A binder at this site has to cover exposed leucine and isoleucine side chains while accommodating the arginines, lysines, aspartate and loop backbone that lie among them. The target is a bacterial outer membrane lipoprotein-sorting protein, and the binder is a 117-residue nanobody.

Target sequence: MFKFLILISTLSLTLTLVNGEEKQKLTGLDIIKKVDEANNGFKDTVSEVDMELKNRHGKVSTRSMKVKTLEVENDGDKALIIFNRPRDIKGTAFLGISHKVKQDDQWLYLPALKRVKRISSKNKSGPFLGSEFSYEDISSQEVEKYTKYKLIKEEKLNGNDMYVISSVPVDKNSGYSKQIAWVHKTEFRVERIHFYDRKKVHFKTLNNLEYKKYENKFWRPGIMHMVNLINGKETKLFWRNYKFFNDFKDRNFDKNALKRAK

Starting nanobody: QVQLVESGGGLVQPGGSLRLSCAASRSILYAVLIGWYRQAPGKERESVASHLLYLEKKYADSVKGRFTISRDNAKNTVYLQMNSLKPEDTAVYYCTTLYSSDGERSWGQGTQVTVSS

The predicted pose of the binder on its target:
């Protein structure tokens, strides 16, 4: 799995008890926990991804990468991203080790410099390789990484019933003041996210499209489309050839593996 | 190989500003490094500003707060905005890029900046 955004939680049920029937209402936290549960047990994946960048004038450029992920018991996911086209970026690789509580660890291997560069916390809001996805966006989105989960409304999106949930990042280095997510009511997959910058402006929108269900459980989008409303740029990720259960190990996701990535 | 052509240099009074441009013959979108160096007469070439693959920008201590490196990927152009110029900024300024597929940096021919009364 690539969990671009699964949100973190705590608490709380409020029960109103009077001379009538008990009424139980799902909280924003309850719903995000169901999103998390829908993805539990994926173990590992590999997929091929085409990244399409579109500038404000409509000019498009494309690069190709391979994405591997590993589910870690009781913590965040590990991810390895390896660029293979075009030649200008070939061999550039990214390693992310996400955590539920402590800071994520992220590194970029730059073959032209033969060096591994750690991504500092102040750079996590910056663009991932010139795209409209940030380094923060490409890490696994653990329930614990957000607070103030609130179910703000329910509405239809593309003909489907959705929960609409707001949340606030816990990390003070986050590039976002809040996020609003559209969660499918029965499948518990995230279909849209509005991102608000530190000035509280809705500045970009993610749409997850062309979902497919793998291994009878795991939903994955075929297309992730990020649109930046301020600069007019767009990024699409086209996900193909998902394979689950590859028996990947922790050693496939360390700094040595990053340097050996081709 | 990429060709780099600097422009925007010239004569300017102390306290003035200039914007240098560096036109690249090839897309700079995935240049691993973009940067500016300078060389004053009788001195070694020194780094002024660099930007590593959209990560943190770095500046020489002597120019921090006065110079800003930037880029326009659509125009394949790298910029150096130079404010509050001082006589000691007088030098030939060189643009540089590095790509993953190349083993070496590419360099422009340079543009002269002269700061004097």
């Amino acid at each position: 799995m690539f969990k671009f955004l699964i949100l973190i939680s705590t608490l709380s049920l409020t029960l109103t008890l009077v001379n009538g029937e008990e009424k139980q209402k799902l909280t924003g936290l309850d719903i995000i926990k169901k999103v998390d549960e829908a993805n539990n047990g994926f173990k590992d994946t590999v997929s091929e991804v085409d990244m399409e960048l579109k500038n404000r004038h409509g000019k498009v450029s494309t690069r190709s990468m391979k994405v591997k992920t590993l589910e870690v018991e009781n913590d965040g996911d590990k991810a390895l991203i390896i660029f293979n086209r075009p030649r200008d970026i070939k061999g550039t690789a990214f390693l992310g080790i996400s955590h539920k509580v402590k800071q994520d660890d992220q590194w970029l291997y730059l073959p032209a410099l033969k060096r591994v560069k750690r991504i500092s916390s102040k750079n996590k809001s910056g663009p991932f390789l010139g795209s409209e996805f940030s380094y923060e966006d490409i890490s696994s989105q653990e329930v614990e990484k957000y607070t103030k989960y609130k179910l703000i409304k329910e509405e239809k999106l593309n003909g489907n019933d959705m929960y609409v949930i707001s949340s606030v990042p816990v990390d003070k280095n986050s590039g976002y003041s809040k996020q609003i997510a559209w969660v499918h009511k029965t499948e518990f997959r995230v279909e849209r996210i509005h991102f608000y910058d530190r000035k509280k402006v809705h500045f970009k929108t993610l749409n997850n499209l062309e979902y497919k269900k793998y291994e009878n459980k795991f939903w994955r989008p075929g297309i992730m489309h990020m649109v930046n409303l301020i600069n007019g740029k767009e990024t699409k990720l086209f996900w193909r050839n998902y394979k689950f259960f590859n028996d990947f190990k922790d050693r496939n996701f360390d700094k040595n593996a990053l340097k050996r990535a081709k | 190989q990429v060709q780099l052509v600097e422009s925007g240099g010239g004569l300017v009074q102390p306290g003035g500003s200039l914007r240098l441009s560096c036109a690249a013959s090839r897309s700079i979108l995935y240049a691993v490094l973009i940067g500016w160096y300078r060389q004053a007469p009788g001195k070694e070439r020194e780094s002024v500003a660099s930007h590593l693959l959209y990560l943190e920008k770095k500046y020489a201590d002597s120019v921090k707060g006065r110079f800003t490196i930037s880029r326009d990927n659509a125009k394949n152009t790298v910029y150096l905005q130079m404010n509050s110029l001082k006589p000691e900024d007088t030098a030939v300024y060189y643009c540089t890029t590095l790509y993953s597929s190349d083993g070496e940096r590419s360099w422009g021919q340079g543009t002269q900046v002269t700061v004097s009364s």

Residues are numbered sequentially along each chain, not by an antibody scheme. Every structure here is modelled, and every verdict on binding is a prediction from that model rather than a measurement.

At the start, the binder's CDR1 meets target L53, R63 and D88, and CDR2 lies across target L110, I119, L129 and Y135. CDR3 follows the target loop from R87 to K90 and touches target A112 and L113.

Round 1 makes the swap Y30W in CDR1, which is predicted to bind better than the starting design. The tyrosine hydrogen-bonds to target R63 and rests against target R63, D88, I89 and L129. Tryptophan gives up the hydrogen bond but keeps those neighbours and adds target L53 and P86. The broader ring plausibly repays the lost bond by covering more surface, and this variant becomes the working design.

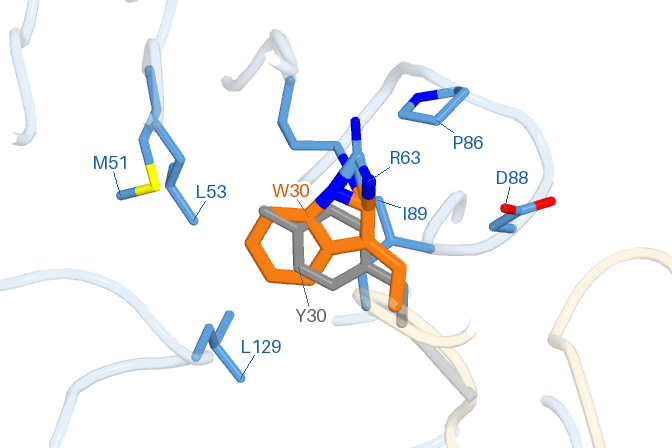
Y30W, with the old side chain in gray, the new one in orange, and target residues including L53, R63, P86 and D88 in blue. The close-ups each come from a single predicted structure, whose polar contacts are dashed; a bond that most other predictions lack is treated as absent in the text.

Round 2 tries Y54V in CDR2, and the modelled variant appears a far weaker binder than the working design. The tyrosine lies against target L129 and G130, whereas the valine variant finds no reliable placement. A short, branched side chain probably cannot reach the surface that the ring covers. Y54 stays.

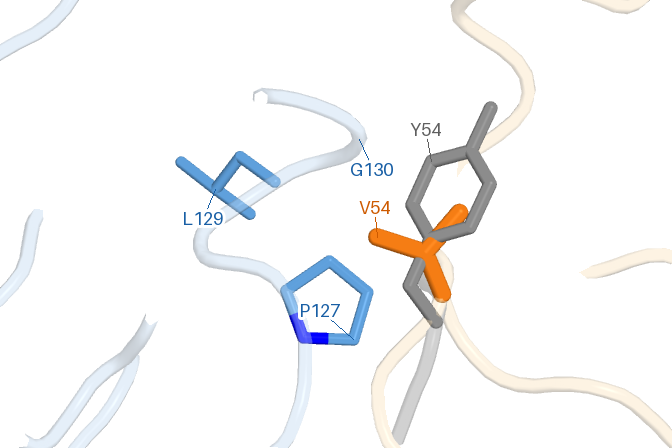
Y54V beside target P127, L129 and G130.

Round 3 incorporates V32A, which is expected to leave affinity about the same. Valine contacts target L110, while alanine only grazes target A112. Binder L29 picks up target R63 and binder W30 picks up target M51, but binder S100 loses its backbone hydrogen bond to target D88 and its contact with I89. These changes may offset one another, and V32 is kept.

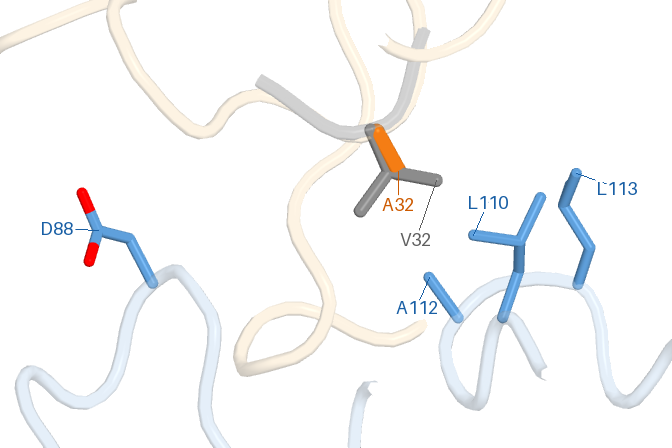
V32A with target D88, L110, A112 and L113.

Given L52P in round 4, the model expects greatly diminished binding. Leucine sits against target L110, and with proline no trustworthy complex emerges. Proline removes a backbone NH and restricts the chain's geometry, so it may distort CDR2 as well as sacrifice the contact. The swap is dropped.

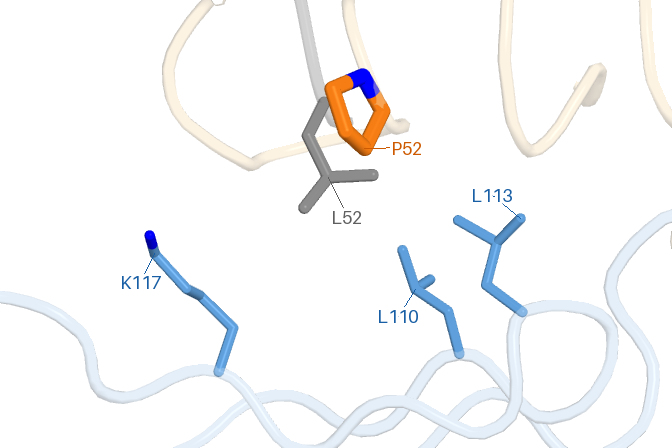
L52P near target L110, L113 and K117.

For L55I in round 5, the predicted binding outlook is neutral. Leucine touches target K117, I119 and Y135; isoleucine keeps I119 and Y135 and trades K117 for N123 and G126. Other contacts reshuffle: binder D72 gains a salt bridge to target R56, for example, while binder L52 leaves target L110. Either aliphatic shape seems acceptable here, and the working design retains L55.

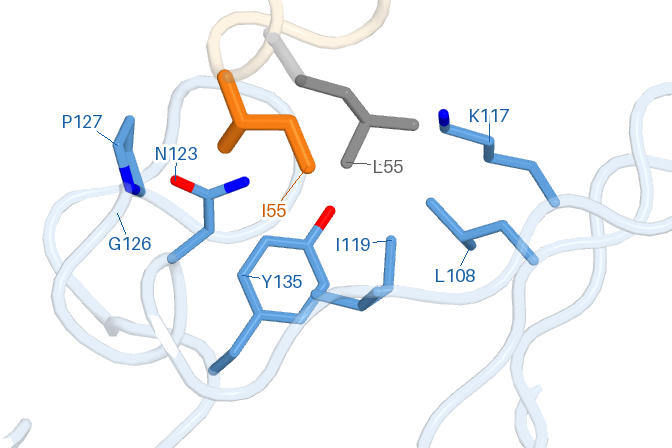
L55I among target K117, I119, N123, G126 and Y135.

Round 6 tests L55Q, and this variant is predicted to associate far less readily than the working design. It cannot be placed with confidence, so its contacts are unknown. Glutamine is close to leucine in size but ends in a polar amide. Since isoleucine is tolerated, the likely lesson is that the patch at target I119 and Y135 prefers a nonpolar partner. L55 stays.

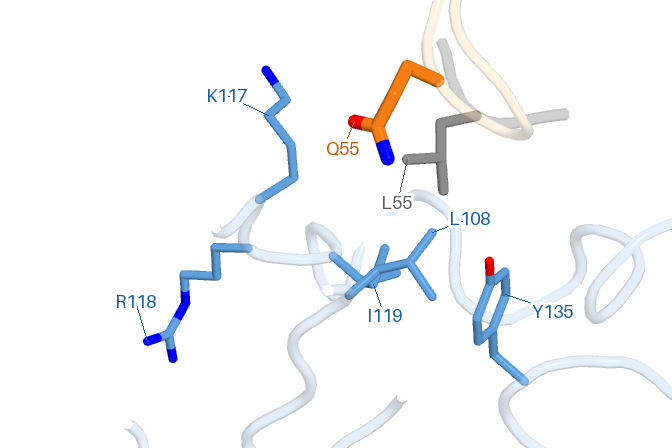
L55Q with target L108, K117, I119 and Y135.

Round 7 brings S101A in CDR3, computed to bind about as well as the working design. Serine leans on target R87 and shares a backbone hydrogen bond with it; alanine keeps only the packing. Neither the hydroxyl nor that bond appears decisive, and the swap is not carried forward.

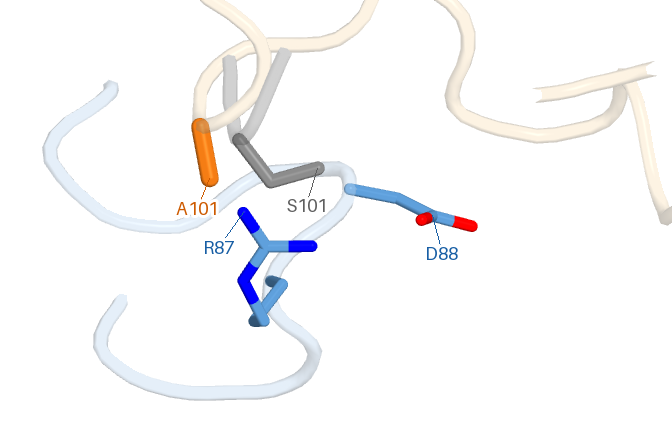
S101A next to target R87 and D88.

In round 8, the binder's L53F variant seems a weaker binder when modelled with the target. Leucine contacts target I89 and L129. Phenylalanine keeps both and adds target L108 and L110, while binder E56 gains a salt bridge to target K117. The added contacts do not explain the decline, though the ring may be too bulky to let the surrounding loops sit comfortably. Leucine is retained.

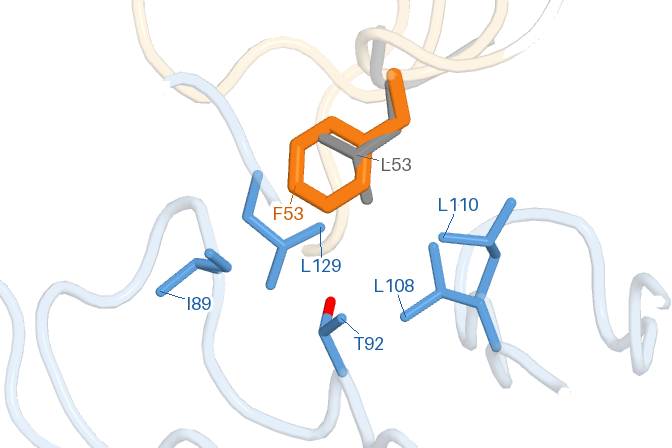
Binder swap L53F among target I89, L108, L110 and L129.

Round 9 incorporates L52W, which is predicted to reduce affinity. Tryptophan preserves the contact with target L110 and extends to target L113. Binder L53 also gains target L108 and L110, and binder S100 gains a hydrogen bond to target T92. Nothing in these contacts accounts for the loss; an awkward fit of the large ring is one possibility. L52 remains.

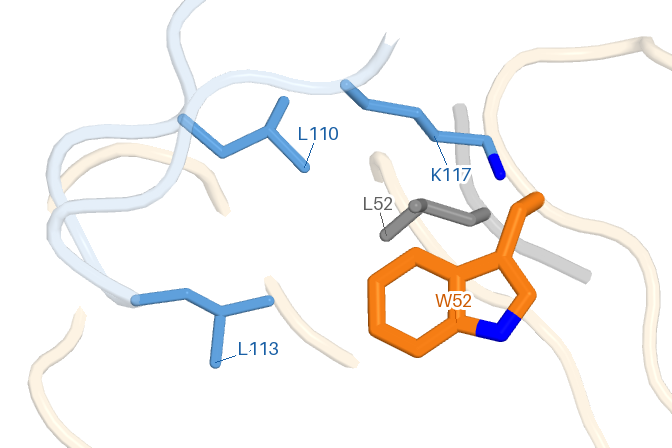
L52W beside target L110, L113 and K117.

Given L53A in round 10, the model expects improved binding. The binder's leucine touches target I89 and L129, whereas alanine touches target L110 instead. Read alongside the phenylalanine result, this suggests that space is limited and a small side chain lets CDR2 settle more comfortably on the hydrophobic patch. A53 joins W30 in the working design.

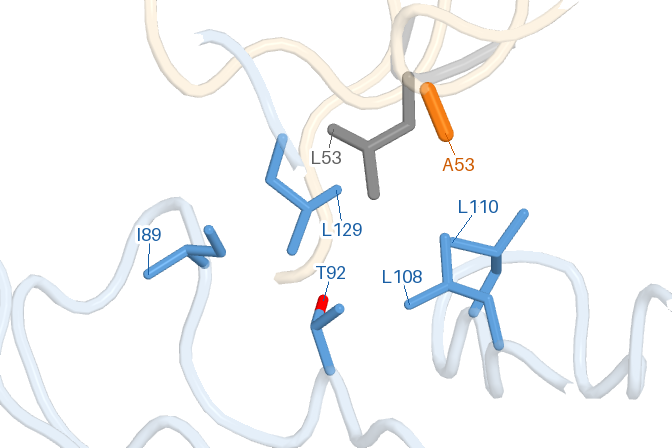
Binder swap L53A with target I89, T92, L110 and L129.

For S100N in round 11, the computed binding outlook is favourable. Asparagine keeps serine's backbone pairing with target D88, its packing against I89 and its hydrogen bond to the K90 backbone. It adds hydrogen bonds to target T92 and the backbones of I89 and A112, along with contact to P111. Binder S101 also gains a hydrogen bond to target D88. The longer amide, both donor and acceptor, appears to link the target's loop to the nearby helix. N100 is carried forward.

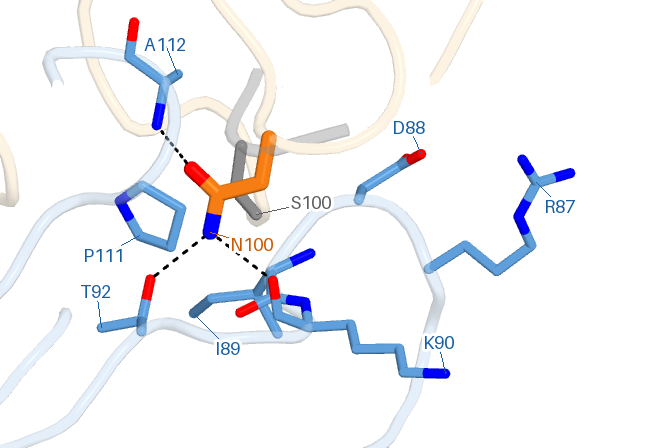
S100N amid target D88, I89, K90, T92, P111 and A112.

Round 12 combines W30N+E56D, and the variant is predicted to associate more readily than the working design. Tryptophan by now spreads over target L53, S61, T62, R63, P86 and D88. Asparagine instead hydrogen-bonds to target R63 and D88 and nestles against D88 and I89. At binder position 56, a salt bridge to target K122 gives way to a hydrogen bond to target N123.

The binder's framework also engages, with D72 forming a salt bridge to target R56 and A74 touching target N55. Binder R26 and S101 lose their bonds to target D88, and binder L52 leaves target L113. Well-placed polar contacts may outweigh the lost aromatic coverage, but neither swap can be credited alone. Both enter the working design.

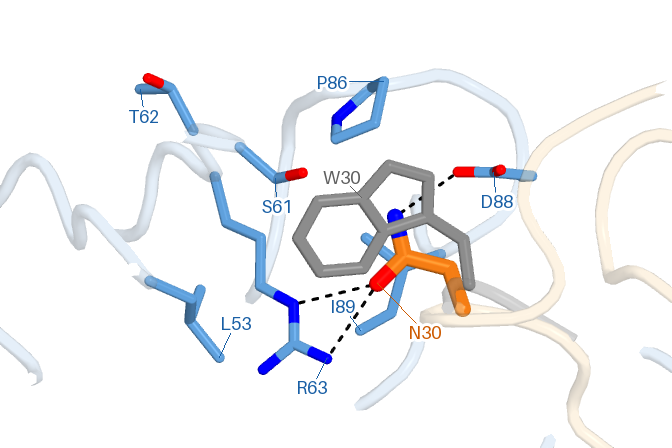
W30N with target L53, R63, P86, D88 and I89.

Round 13 tries N30L, which is predicted to bind worse than the working design. Leucine lies against target P86, D88 and I89 but cannot make asparagine's hydrogen bonds to R63 and D88. Binder R26 and S101 regain bonds to the target loop, while the framework contacts with target N55 and R56 disappear. Because the two side chains are similar in size, polarity probably matters for a compact residue here. N30 stays.

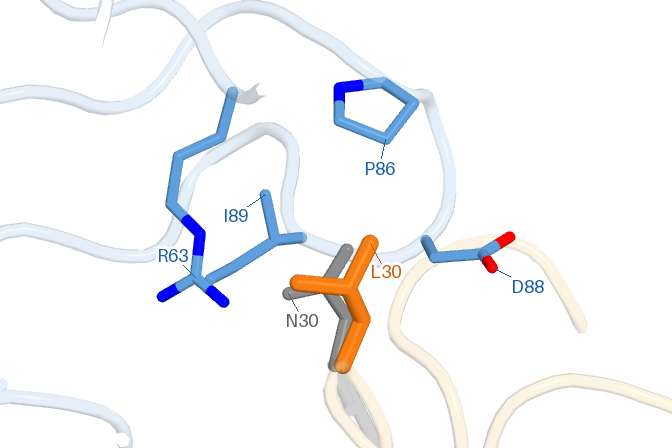
N30L beside target R63, P86, D88 and I89.

In round 14, the modelled D56T+Y99F variant looks a far weaker binder. The nanobody shifts on the target, and threonine finds no stable partner to replace aspartate's hydrogen bond to target N123. Binder Y99 rests on target D88, whereas F99 makes a backbone hydrogen bond to target T147. Binder A74 also loses target N55. Either swap or both could drive the shift, and neither is kept.

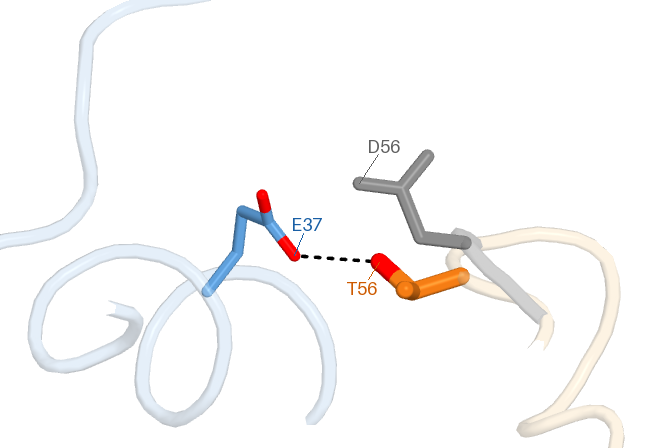
D56T with target E37, the old binder overlaid on the new pose.

Round 15 incorporates A53V+D56S, which is expected to reduce affinity sharply. In the working design, A53 touches target L110 and D56 hydrogen-bonds to target N123; the variant yields no dependable arrangement to compare. Valine may crowd a tight spot, and serine may be a poor substitute for aspartate, but their effects cannot be separated. Both are dropped.

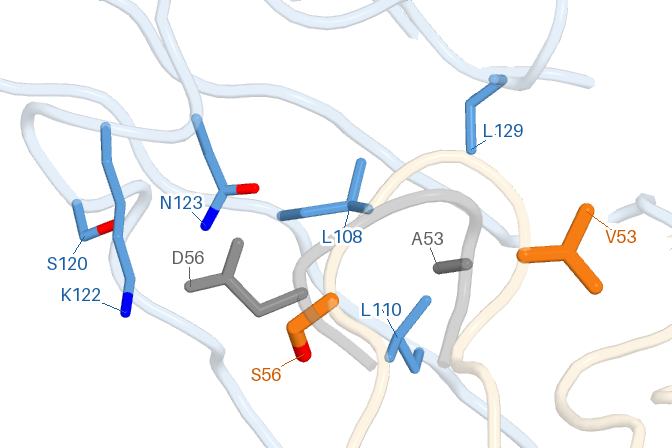
A53V+D56S overlaid on the earlier design's pose, with target L108, L110, K122, N123 and L129.

The best design overall is the one from round 12. It carries Y30N+L53A+E56D+S100N relative to the start, is predicted to bind far better, and has a confidently modelled interface.

Final nanobody: QVQLVESGGGLVQPGGSLRLSCAASRSILNAVLIGWYRQAPGKERESVASHLAYLDKKYADSVKGRFTISRDNAKNTVYLQMNSLKPEDTAVYYCTTLYNSDGERSWGQGTQVTVSS

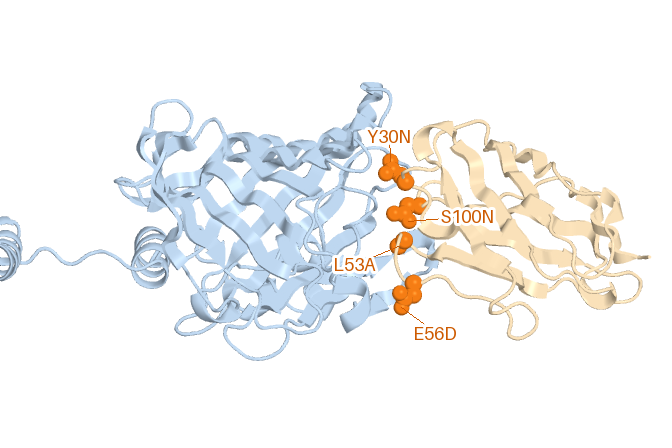
The whole final complex, with the target in pale blue, the binder in pale orange and the side chains that differ from the start as orange spheres.

For this target, the predictions favor a hydrophobic CDR2 flanked by compact hydrogen-bonding residues. On the binder, that means leucine at 52 and a small alanine at 53 against target L110, tyrosine at 54 over target L129 and G130, and leucine or isoleucine at 55 against target I119 and Y135. Binder N100 suits the exposed backbone of the target's D88 to K90 loop, and binder N30 suits target R63 and D88. Binder D56 pairs with target N123, although its contribution is never isolated. Binder positions 32 and 101 each tolerate alanine.

The predictions disfavor proline or tryptophan at binder position 52, phenylalanine at 53, valine at 54, glutamine at 55 and leucine in place of N30, as well as the pairs D56T+Y99F and A53V+D56S. Matching size and polarity to each patch appears to count for more than adding contacts.